Nanobody variants against a DUF192 domain-containing protein

The target is a DUF192 domain-containing protein from Leeuwenhoekiella.

Target sequence: MLKKAFLLLTLVLSLISCKNKEAEPNEISQEEITFTQDGKLQIIKENQEKVFLNIEVAETEYETETGLMYRESMAQNRAMLFIFDDERPHNFYMKNTYIPLDLFFITKDKTIATIIENAKPMDETSLPSKVPVMYVLETNAGIAELWDIKEGDKVDWKLMR

Starting nanobody, numbered sequentially along the chain: QVQLQESGGGLVQAGDSLRLSCAASGRPVKTYVLGWFRQAPGKEREFVAASGVGNYYADSVKGRFTISRNNAKNTVYLQMNSLKPEDTAVYYCVASPVRRKFSPSDPSSYKYWGQGTQVTVSS

In silico complex, binder last:
């Protein structure tokens, strides 16, 4: 009985250690999509705590269709803010998206209306806002849980342009 | 490091159709924006169409031209229908890696350019 429990514990530890492989620097001309900071964003929680993110902005048709596609990673304090021309229902998806994401659907008055947590990489299933929204914020998966971000929280940002 | 080779140009009559092809070599282009620009004599290069995550068209060709791609063949196509004399130009295949700050209609966004293929539409 105890020996089987120890074997199970060692299996868990070995699984945890499997993430140590470094990516080699690579002169192969797969040109990596790099972060380009367009602004700073804060999420203002009901208790007045603030969560700070450095953002890229997607506004054009190309930018909003491309989003975070093909990115291999994103720093935990980084995000992408999608800005649309009008407030309407939006459907997102995880097509060509390798990074697990949290999605925050934000109304015109900059209130979080819908949160979709842990959107699955490469999943083309529709991720609907369910209500009209004007902005969408994409972060790494787990940010909503880590900071206890809720529907009704406010968002504000300053763009560097 | 990406070479682009256009084909399918020629002389056609107004109202005809023509299909351009562009074969890319050197790298897989699955994660590239592929597209077409054209240049008529005495004019600046003009955006025609691009295929990235979505497809993008100049207003002057919407509804007449269709861009498509075959990533397995590393090839982009331009189907040109209802051709007009105003479509007469050298057509250039263009390519660039997908990136966030990119304008499909801006020639300076594209890293790689083909040699061009002549399309002439007579009245």
């Amino acid at each position: 009985m105890l020996k089987k429990a120890f074997l199970l514990l060692t299996l868990v530890l070995s699984l945890i250690s499997c993430k140590n492989k470094e990516a080699e620097p690579n002169e192969i001309s797969q040109e990596e999509i790099t972060f380009t900071q367009d602004g700073k964003l804060q999420i203002i929680k009901e208790n007045q705590e603030k969560v700070f993110l450095n953002i890229e902005v997607a506004e054009t048709e190309y930018e909003t269709e491309t989003g975070l596609m093909y990115r291999e990673s994103m720093a935990q304090n980084r995000a992408m803010l999608f800005i649309f021309d009008d407030e309407r229902p939006h459907n997102f998806y995880m097509k060509n998206t390798y990074i697990p994401l949290d999605l925050f659907f934000i109304t015109k008055d900059k209130t979080i209306a819908t949160i979709i947590e842990n959107a699955k990489p490469m999943d083309e299933t529709s991720l609907p806002s369910k209500v009209p929204v004007m902005y969408v914020l994409e972060t790494n998966a787990g940010i909503a849980e880590l900071w206890d971000i809720k529907e009704g929280d406010k968002v504000d940002w300053k763009l560097m342009r | 490091q990406v070479q682009l080779q256009e084909s399918g140009g020629g002389l056609v009559q107004a109202g005809d159709s023509l299909r351009l092809s562009c074969a890319a070599s050197g790298r897989p282009v699955k994660t590239y924006v592929l597209g077409w620009f054209r240049q008529a004599p005495g004019k600046e290069r003009e955006f025609v169409a691009a295929s990235g995550v979505g497809n993008y068209y100049a207003d002057s060709v919407k509804g007449r031209f269709t861009i498509s791609r075959n990533n397995a063949k590393n090839t982009v196509y331009l189907q040109m229908n209802s051709l007009k004399p105003e479509d007469t130009a050298v057509y250039y295949c263009v390519a660039s890696p997908v990136r966030r700050k990119f304008s499909p209609s801006d020639p300076s966004s594209y890293k790689y350019w083909g040699q061009g293929t002549q399309v002439t539409v007579s009245s």

All structures and binding outcomes described here are computed, not measured.

The first variant has isoleucine in place of Lys30 and proline in place of Thr31, both in CDR1, and phenylalanine in place of Gly52 in CDR2. It is predicted to outperform the starting design. The pose shifts, and Phe52 rests against target Tyr62, Thr66 and Tyr70, where glycine made no lasting contact. Ile30 packs against target Gln30 and Tyr70 and forms a backbone hydrogen bond to Gln30, while Pro31 keeps threonine's contact with Tyr70. Nonpolar side chains plausibly suit this tyrosine-rich surface. All three edits are carried forward.

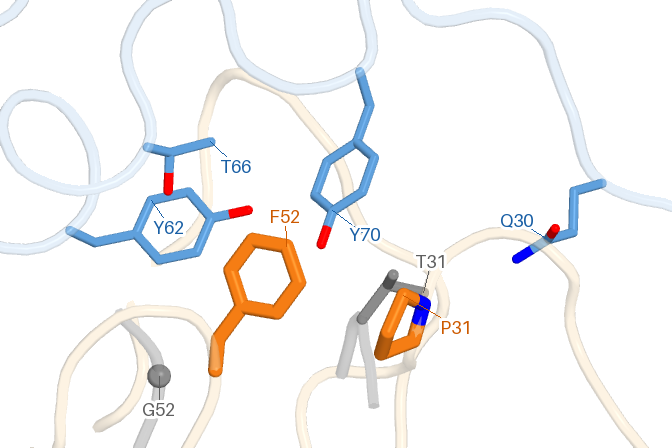
Phenylalanine in place of Gly52 and proline in place of Thr31 near target Gln30, Tyr62, Thr66 and Tyr70, with old side chains gray, new ones orange and target residues blue. In every panel, a dashed line is a polar contact in that particular model; only those that persist from model to model count as bonds in the text.

With serine in place of Arg27 and asparagine in place of Tyr56, predicted binding falls far short of the best design so far. In CDR2, Tyr56 lies against target Glu61, Tyr62 and Glu65 and hydrogen-bonds to Glu65, whereas the shorter asparagine only grazes Glu61. Ser27 in CDR1 also loses a backbone hydrogen bond with target Asn26, so either edit could be responsible.

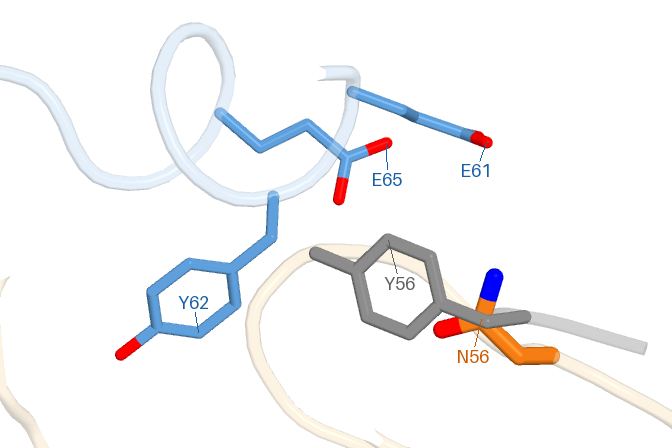
Asparagine in place of Tyr56, with target Glu61, Tyr62 and Glu65.

Under valine in place of Gly54 in CDR2 and aspartate in place of Ser108 in CDR3, predicted affinity goes up. Val54 packs against target Glu65, replacing glycine's backbone hydrogen bond, and binder Tyr56 loses its own hydrogen bond to that glutamate. Position 108 has no persistent target contact before or after. The added packing may outweigh the lost bonds, though valine is not tested alone. Both edits are kept.

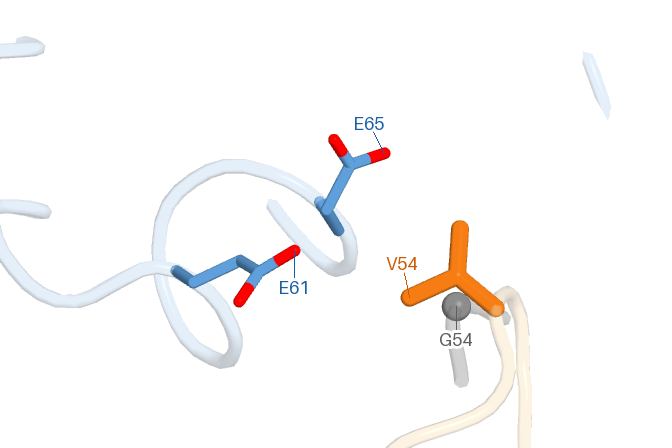
Valine in place of Gly54, with target Glu61 and Glu65.

In the variant with leucine in place of Pro28 and histidine in place of Tyr56, the modelled association is much weaker than in the best design so far. His56 keeps contact with target Glu61 and hydrogen-bonds to Glu65, but no longer reaches Tyr62. In CDR1, Leu28 gives up proline's packing on target Gln30, and binder Val29 and Ile30 lose their backbone hydrogen bonds to that residue. Several new CDR2 contacts with Glu65 apparently do not compensate.

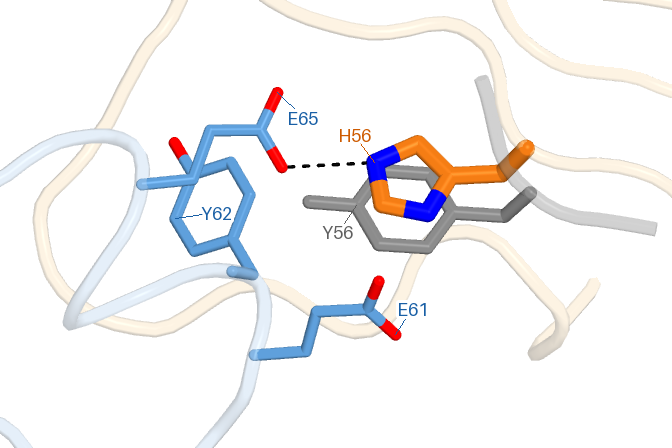
Histidine in place of Tyr56, with target Glu61, Tyr62 and Glu65.

Judged against the best design so far, arginine in place of Ile30, proline in place of Arg99 and arginine in place of Lys101 confer greatly diminished predicted binding. Arg30 retains isoleucine's contacts and adds others. In CDR3, Pro99 keeps the backbone hydrogen bond to target Tyr62, and Arg101 keeps the salt bridges to target Asp38 and Glu63, although it sits near the like-charged target Arg161. Binder Val98 and Pro104 lose contact with target Ile33 and Tyr62, respectively. Repulsion and looser CDR3 packing may contribute, but the contacts explain so large a drop poorly.

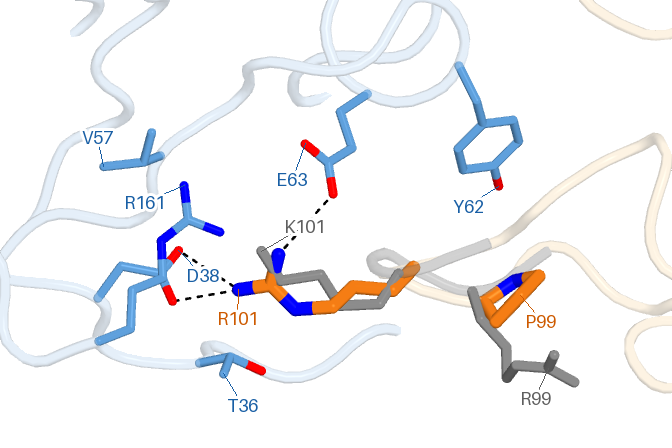
Arginine in place of Lys101 and proline in place of Arg99, with target Asp38, Tyr62, Glu63 and Arg161.

With asparagine in place of Tyr32 and glycine in place of Arg99, the best design so far is predicted to remain much the better binder. The variant has no reliable pose, so its contacts are unknown. Tyr32 in CDR1 only brushes target Gln30, and Arg99 bonds to target Tyr62 through its backbone, so these side chains may matter more for loop shape than for direct contact.

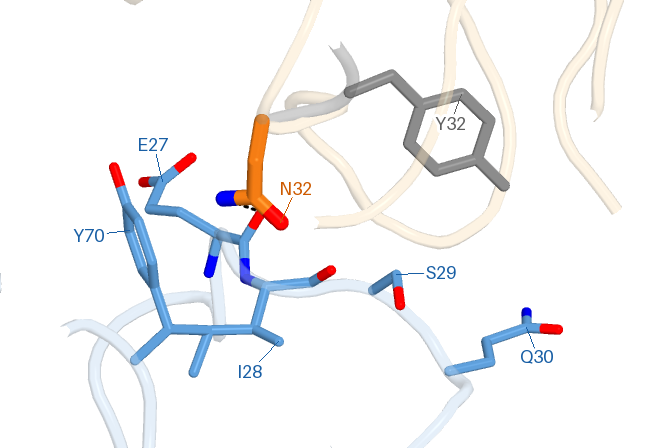
Asparagine in place of Tyr32, with target Ile28, Gln30 and Tyr70.

The variant with leucine in place of Pro28 and asparagine in place of Tyr56 is predicted to underperform the best design so far by a wide margin. Asn56 again loses target Tyr62 and hardly reaches Glu61. Leu28 makes no stable contact, and the CDR1 backbone bonds to target Gln30 disappear, as does the packing of binder Ile30 on target Tyr70. Both Leu28 variants show these losses, suggesting that the rigid proline helps position the loop.

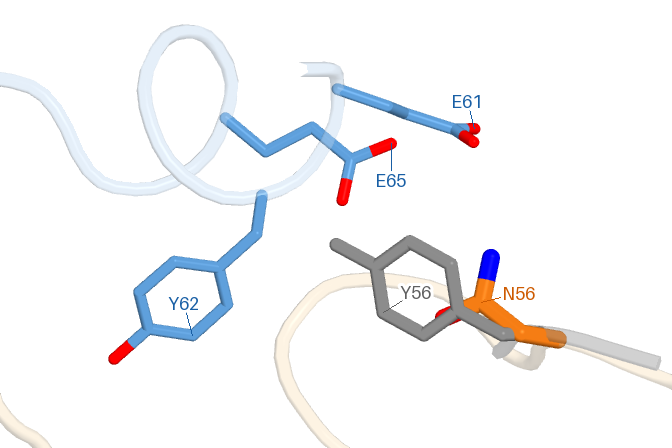
Asparagine in place of Tyr56, with target Glu61, Tyr62 and Glu65.

Under leucine in place of Ile30 and tyrosine in place of Arg100, predicted affinity drops sharply. Arg100 in CDR3 forms salt bridges with Asp38 and Glu56 on the target's strands and hydrogen-bonds to the backbone of target Val57. Tyrosine packs against target Glu56 and Met80 but, being neutral, cannot replace the charge pairing. Leu30 still touches target Gln30, yet loses both the backbone bond to it and the contact with Tyr70.

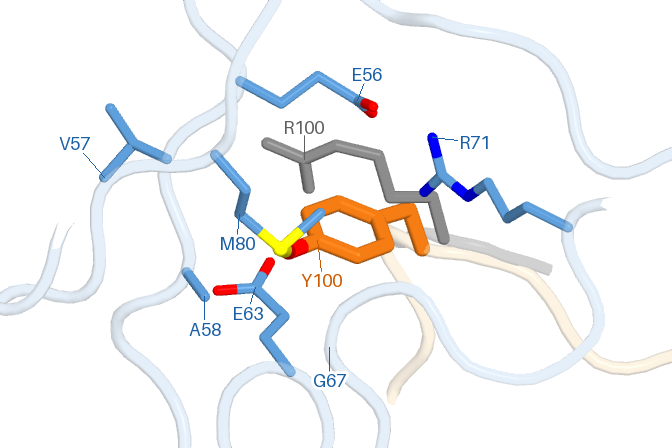
Tyrosine in place of Arg100, with target Glu56, Val57, Arg71 and Met80.

With tyrosine in place of Val53 and isoleucine in place of Val98, the interaction is expected to be far weaker than in the best design so far. Val53 in CDR2 rests on target Met69, and Val98 in CDR3 on target Ile33. The larger replacements yield no dependable pose. Crowding by the tyrosine ring is conceivable, but there are no contacts to confirm it.

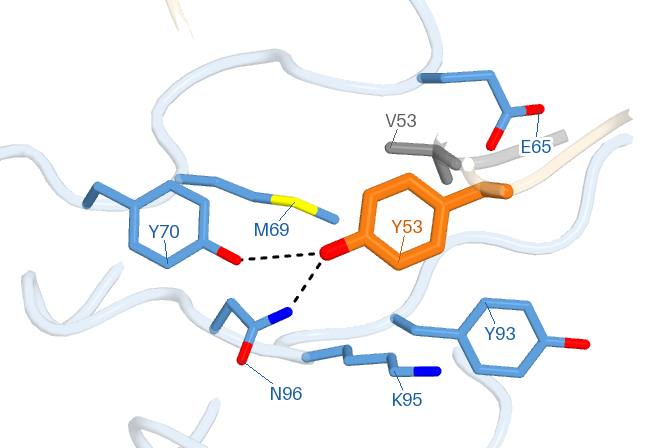
Tyrosine in place of Val53, with target Glu65, Met69, Tyr70 and Tyr93.

Relative to the best design so far, leucine in place of Ile30 and asparagine in place of Tyr56 greatly reduce predicted binding. No trustworthy pose emerges. The edits disturb two separate footholds, CDR1 on target Gln30 and Tyr70 and CDR2 on target Glu61 and Tyr62, and weakening both may leave too little to orient the nanobody.

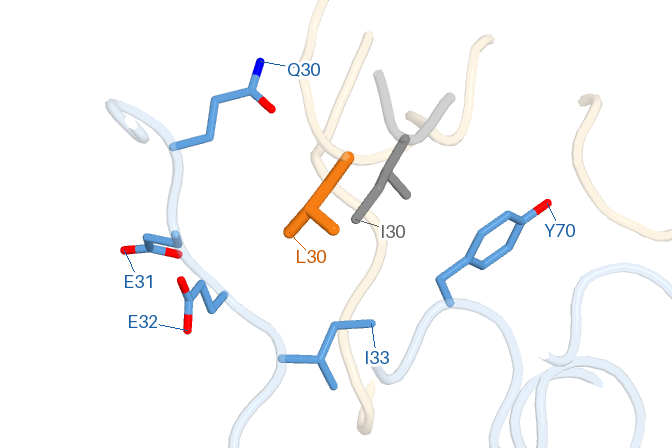
Leucine in place of Ile30, with target Gln30, Ile33 and Tyr70.

Given tyrosine in place of Phe52, valine in place of Arg100 and alanine in place of Pro104, the best design so far is predicted to remain far ahead. The pose is again uncertain. Valine cannot form arginine's salt bridges to target Asp38 and Glu56, and the other two edits alter residues that pack against target Tyr62. Their separate costs cannot be told apart.

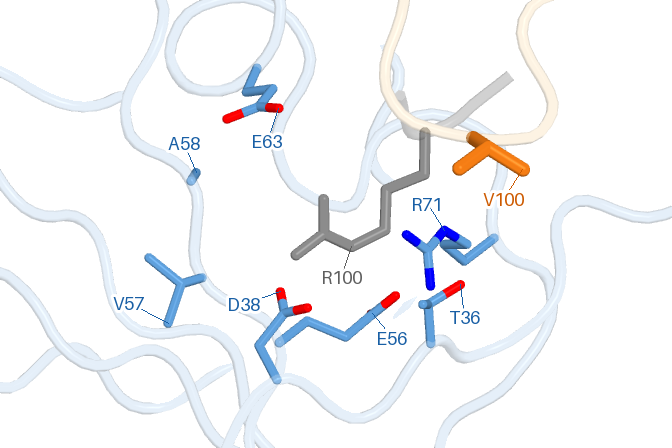
Valine in place of Arg100, laid onto the earlier design's pose, with target Asp38, Glu56 and Val57.

The variant with valine in place of Arg27, leucine in place of Ile30 and tryptophan in place of Phe102 greatly underperforms the best design so far in predicted binding. Position 27 only skims target Ile28 with either side chain. Leu30 loses the backbone bond to target Gln30 and most of its contact with Tyr70, hinting that isoleucine's branching fits better here. Trp102 in CDR3 still packs against target Tyr62, but binder Pro104 no longer does, perhaps displaced by the larger ring.

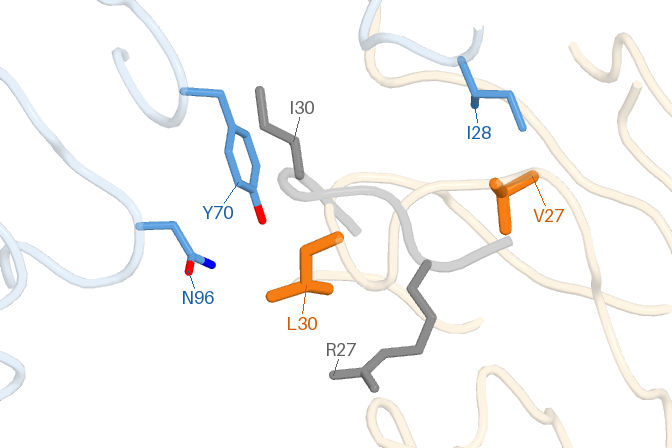
Leucine in place of Ile30 and valine in place of Arg27, with the old binder laid onto the new pose near target Ile28 and Tyr70.

Under lysine in place of Ile30 and glycine in place of Phe52, predicted affinity goes down. Both edits restore starting residues, and neither residue holds a lasting contact. Binder Val53 and Val98 pick up target Thr66 and Tyr70, respectively, but apparently cannot replace the lost packing. This supports the value of Ile30 and Phe52 as a pair, without separating them.

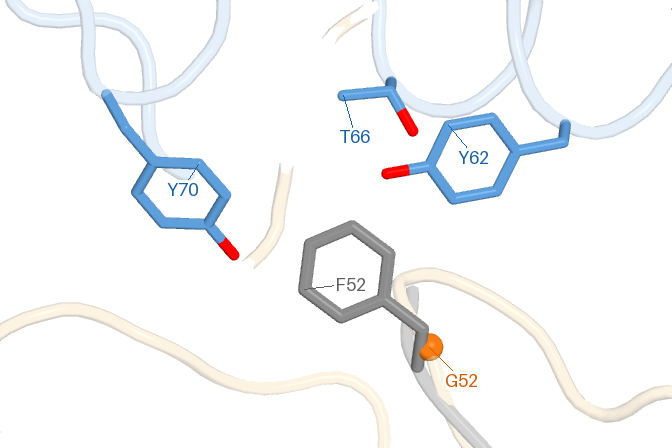
Glycine in place of Phe52, with target Tyr62, Thr66 and Tyr70.

In the variant with histidine in place of Arg100 and tyrosine in place of Phe102, the computed association is much weaker than in the best design so far. His100 keeps the hydrogen bond to target Val57 and packs against Glu56, Ala58, Glu63 and Met80, but forms no salt bridge. Tyr102 stays on target Tyr62, while CDR1 loses its backbone bonds to target Gln30. As with tyrosine at position 100, extra packing seems a poor substitute for positive charge.

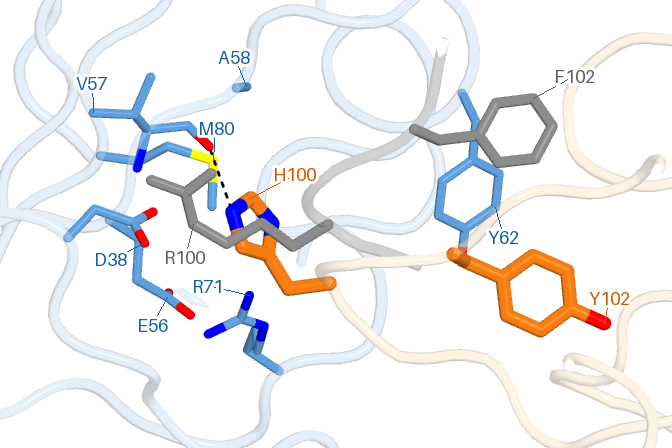
Histidine in place of Arg100 and tyrosine in place of Phe102, with target Asp38, Glu56, Val57 and Tyr62.

Judged against the best design so far, phenylalanine in place of Tyr32 and arginine in place of Val98 confer improved predicted binding. Phe32 packs against target Ile28 and Gln30, where tyrosine made only a glancing contact. Arg98 keeps valine's contact with target Ile33, and its longer, polar side chain adds a hydrogen bond to the backbone of target Glu31. Binder Val29 gives up its bond to target Gln30, but it and Arg27 form backbone-to-backbone bonds with target Ile28. The gain may reflect this fuller hold on the target's loop, and both edits are carried forward.

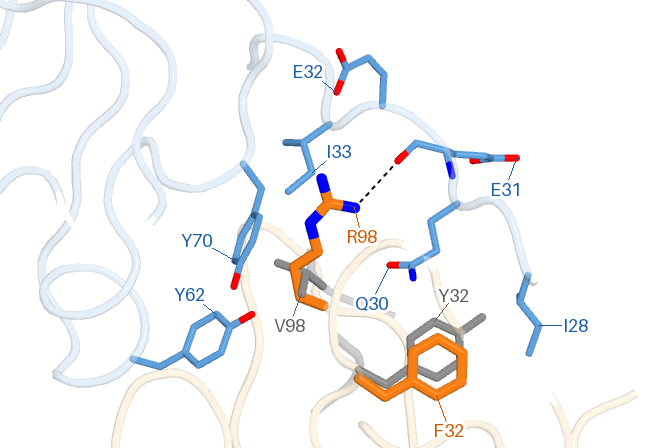
Arginine in place of Val98 and phenylalanine in place of Tyr32, with target Ile28, Gln30, Glu31 and Ile33.

With asparagine in place of Val54 and leucine in place of Tyr56, the best design so far is predicted to stay much the better binder. No credible pose is found. The edits remove side chains that pack against Glu61, Tyr62 and Glu65 on the target's helix. Leucine is nonpolar but lacks tyrosine's broad ring, which may matter here.

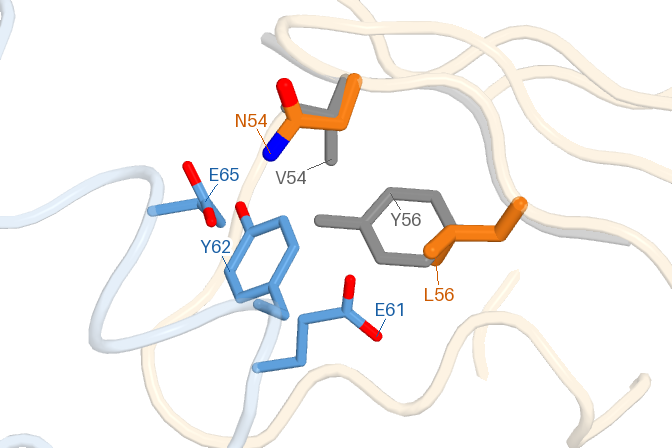
Leucine in place of Tyr56 and asparagine in place of Val54, laid onto the earlier design's pose, with target Glu61, Tyr62 and Glu65.

The best design overall carries the new residues Ile30, Pro31, Phe32, Phe52, Val54, Arg98 and Asp108. It is predicted to bind far better than the starting design, and its interface is modelled with confidence.

Final sequence: QVQLQESGGGLVQAGDSLRLSCAASGRPVIPFVLGWFRQAPGKEREFVAASFVVNYYADSVKGRFTISRNNAKNTVYLQMNSLKPEDTAVYYCVASPRRRKFSPSDPDSYKYWGQGTQVTVSS

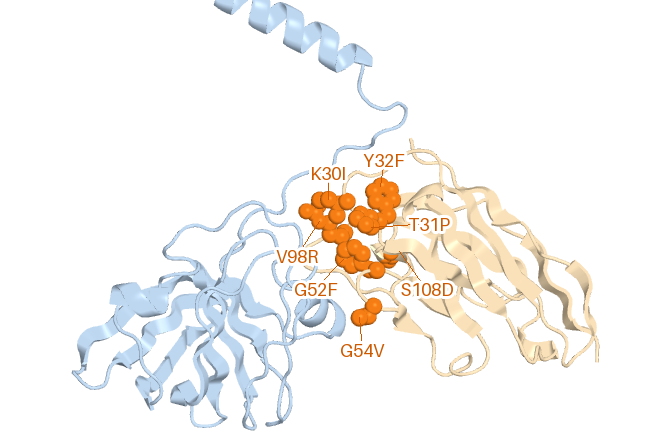
The whole final complex, with the target pale blue, the binder pale orange and side chains that differ from the start as orange spheres.

The predictions favor aromatic and nonpolar packing around the target's Tyr62 and Tyr70. Binder Phe52 spans both tyrosines, Tyr56, Phe102 and Pro104 surround Tyr62, and Ile30 and Pro31 meet Tyr70, with compact valines at 53 and 54 against target Met69 and Glu65. They also favor positive charge at the acidic patch, with binder Arg100 facing target Asp38 and Glu56, and binder Lys101 facing target Glu63. The target loop from Asn26 to Ile33 appears best held by CDR1 backbone hydrogen bonds, supported by binder Pro28, Phe32 and Arg98.

The predictions disfavor replacing binder Tyr56 with smaller residues, removing the charge of Arg100, exchanging Ile30 even for leucine, and putting proline or glycine at position 99. Because every variant combines edits, these preferences are inferences, best supported at positions 30, 56 and 100, where the same trend recurs.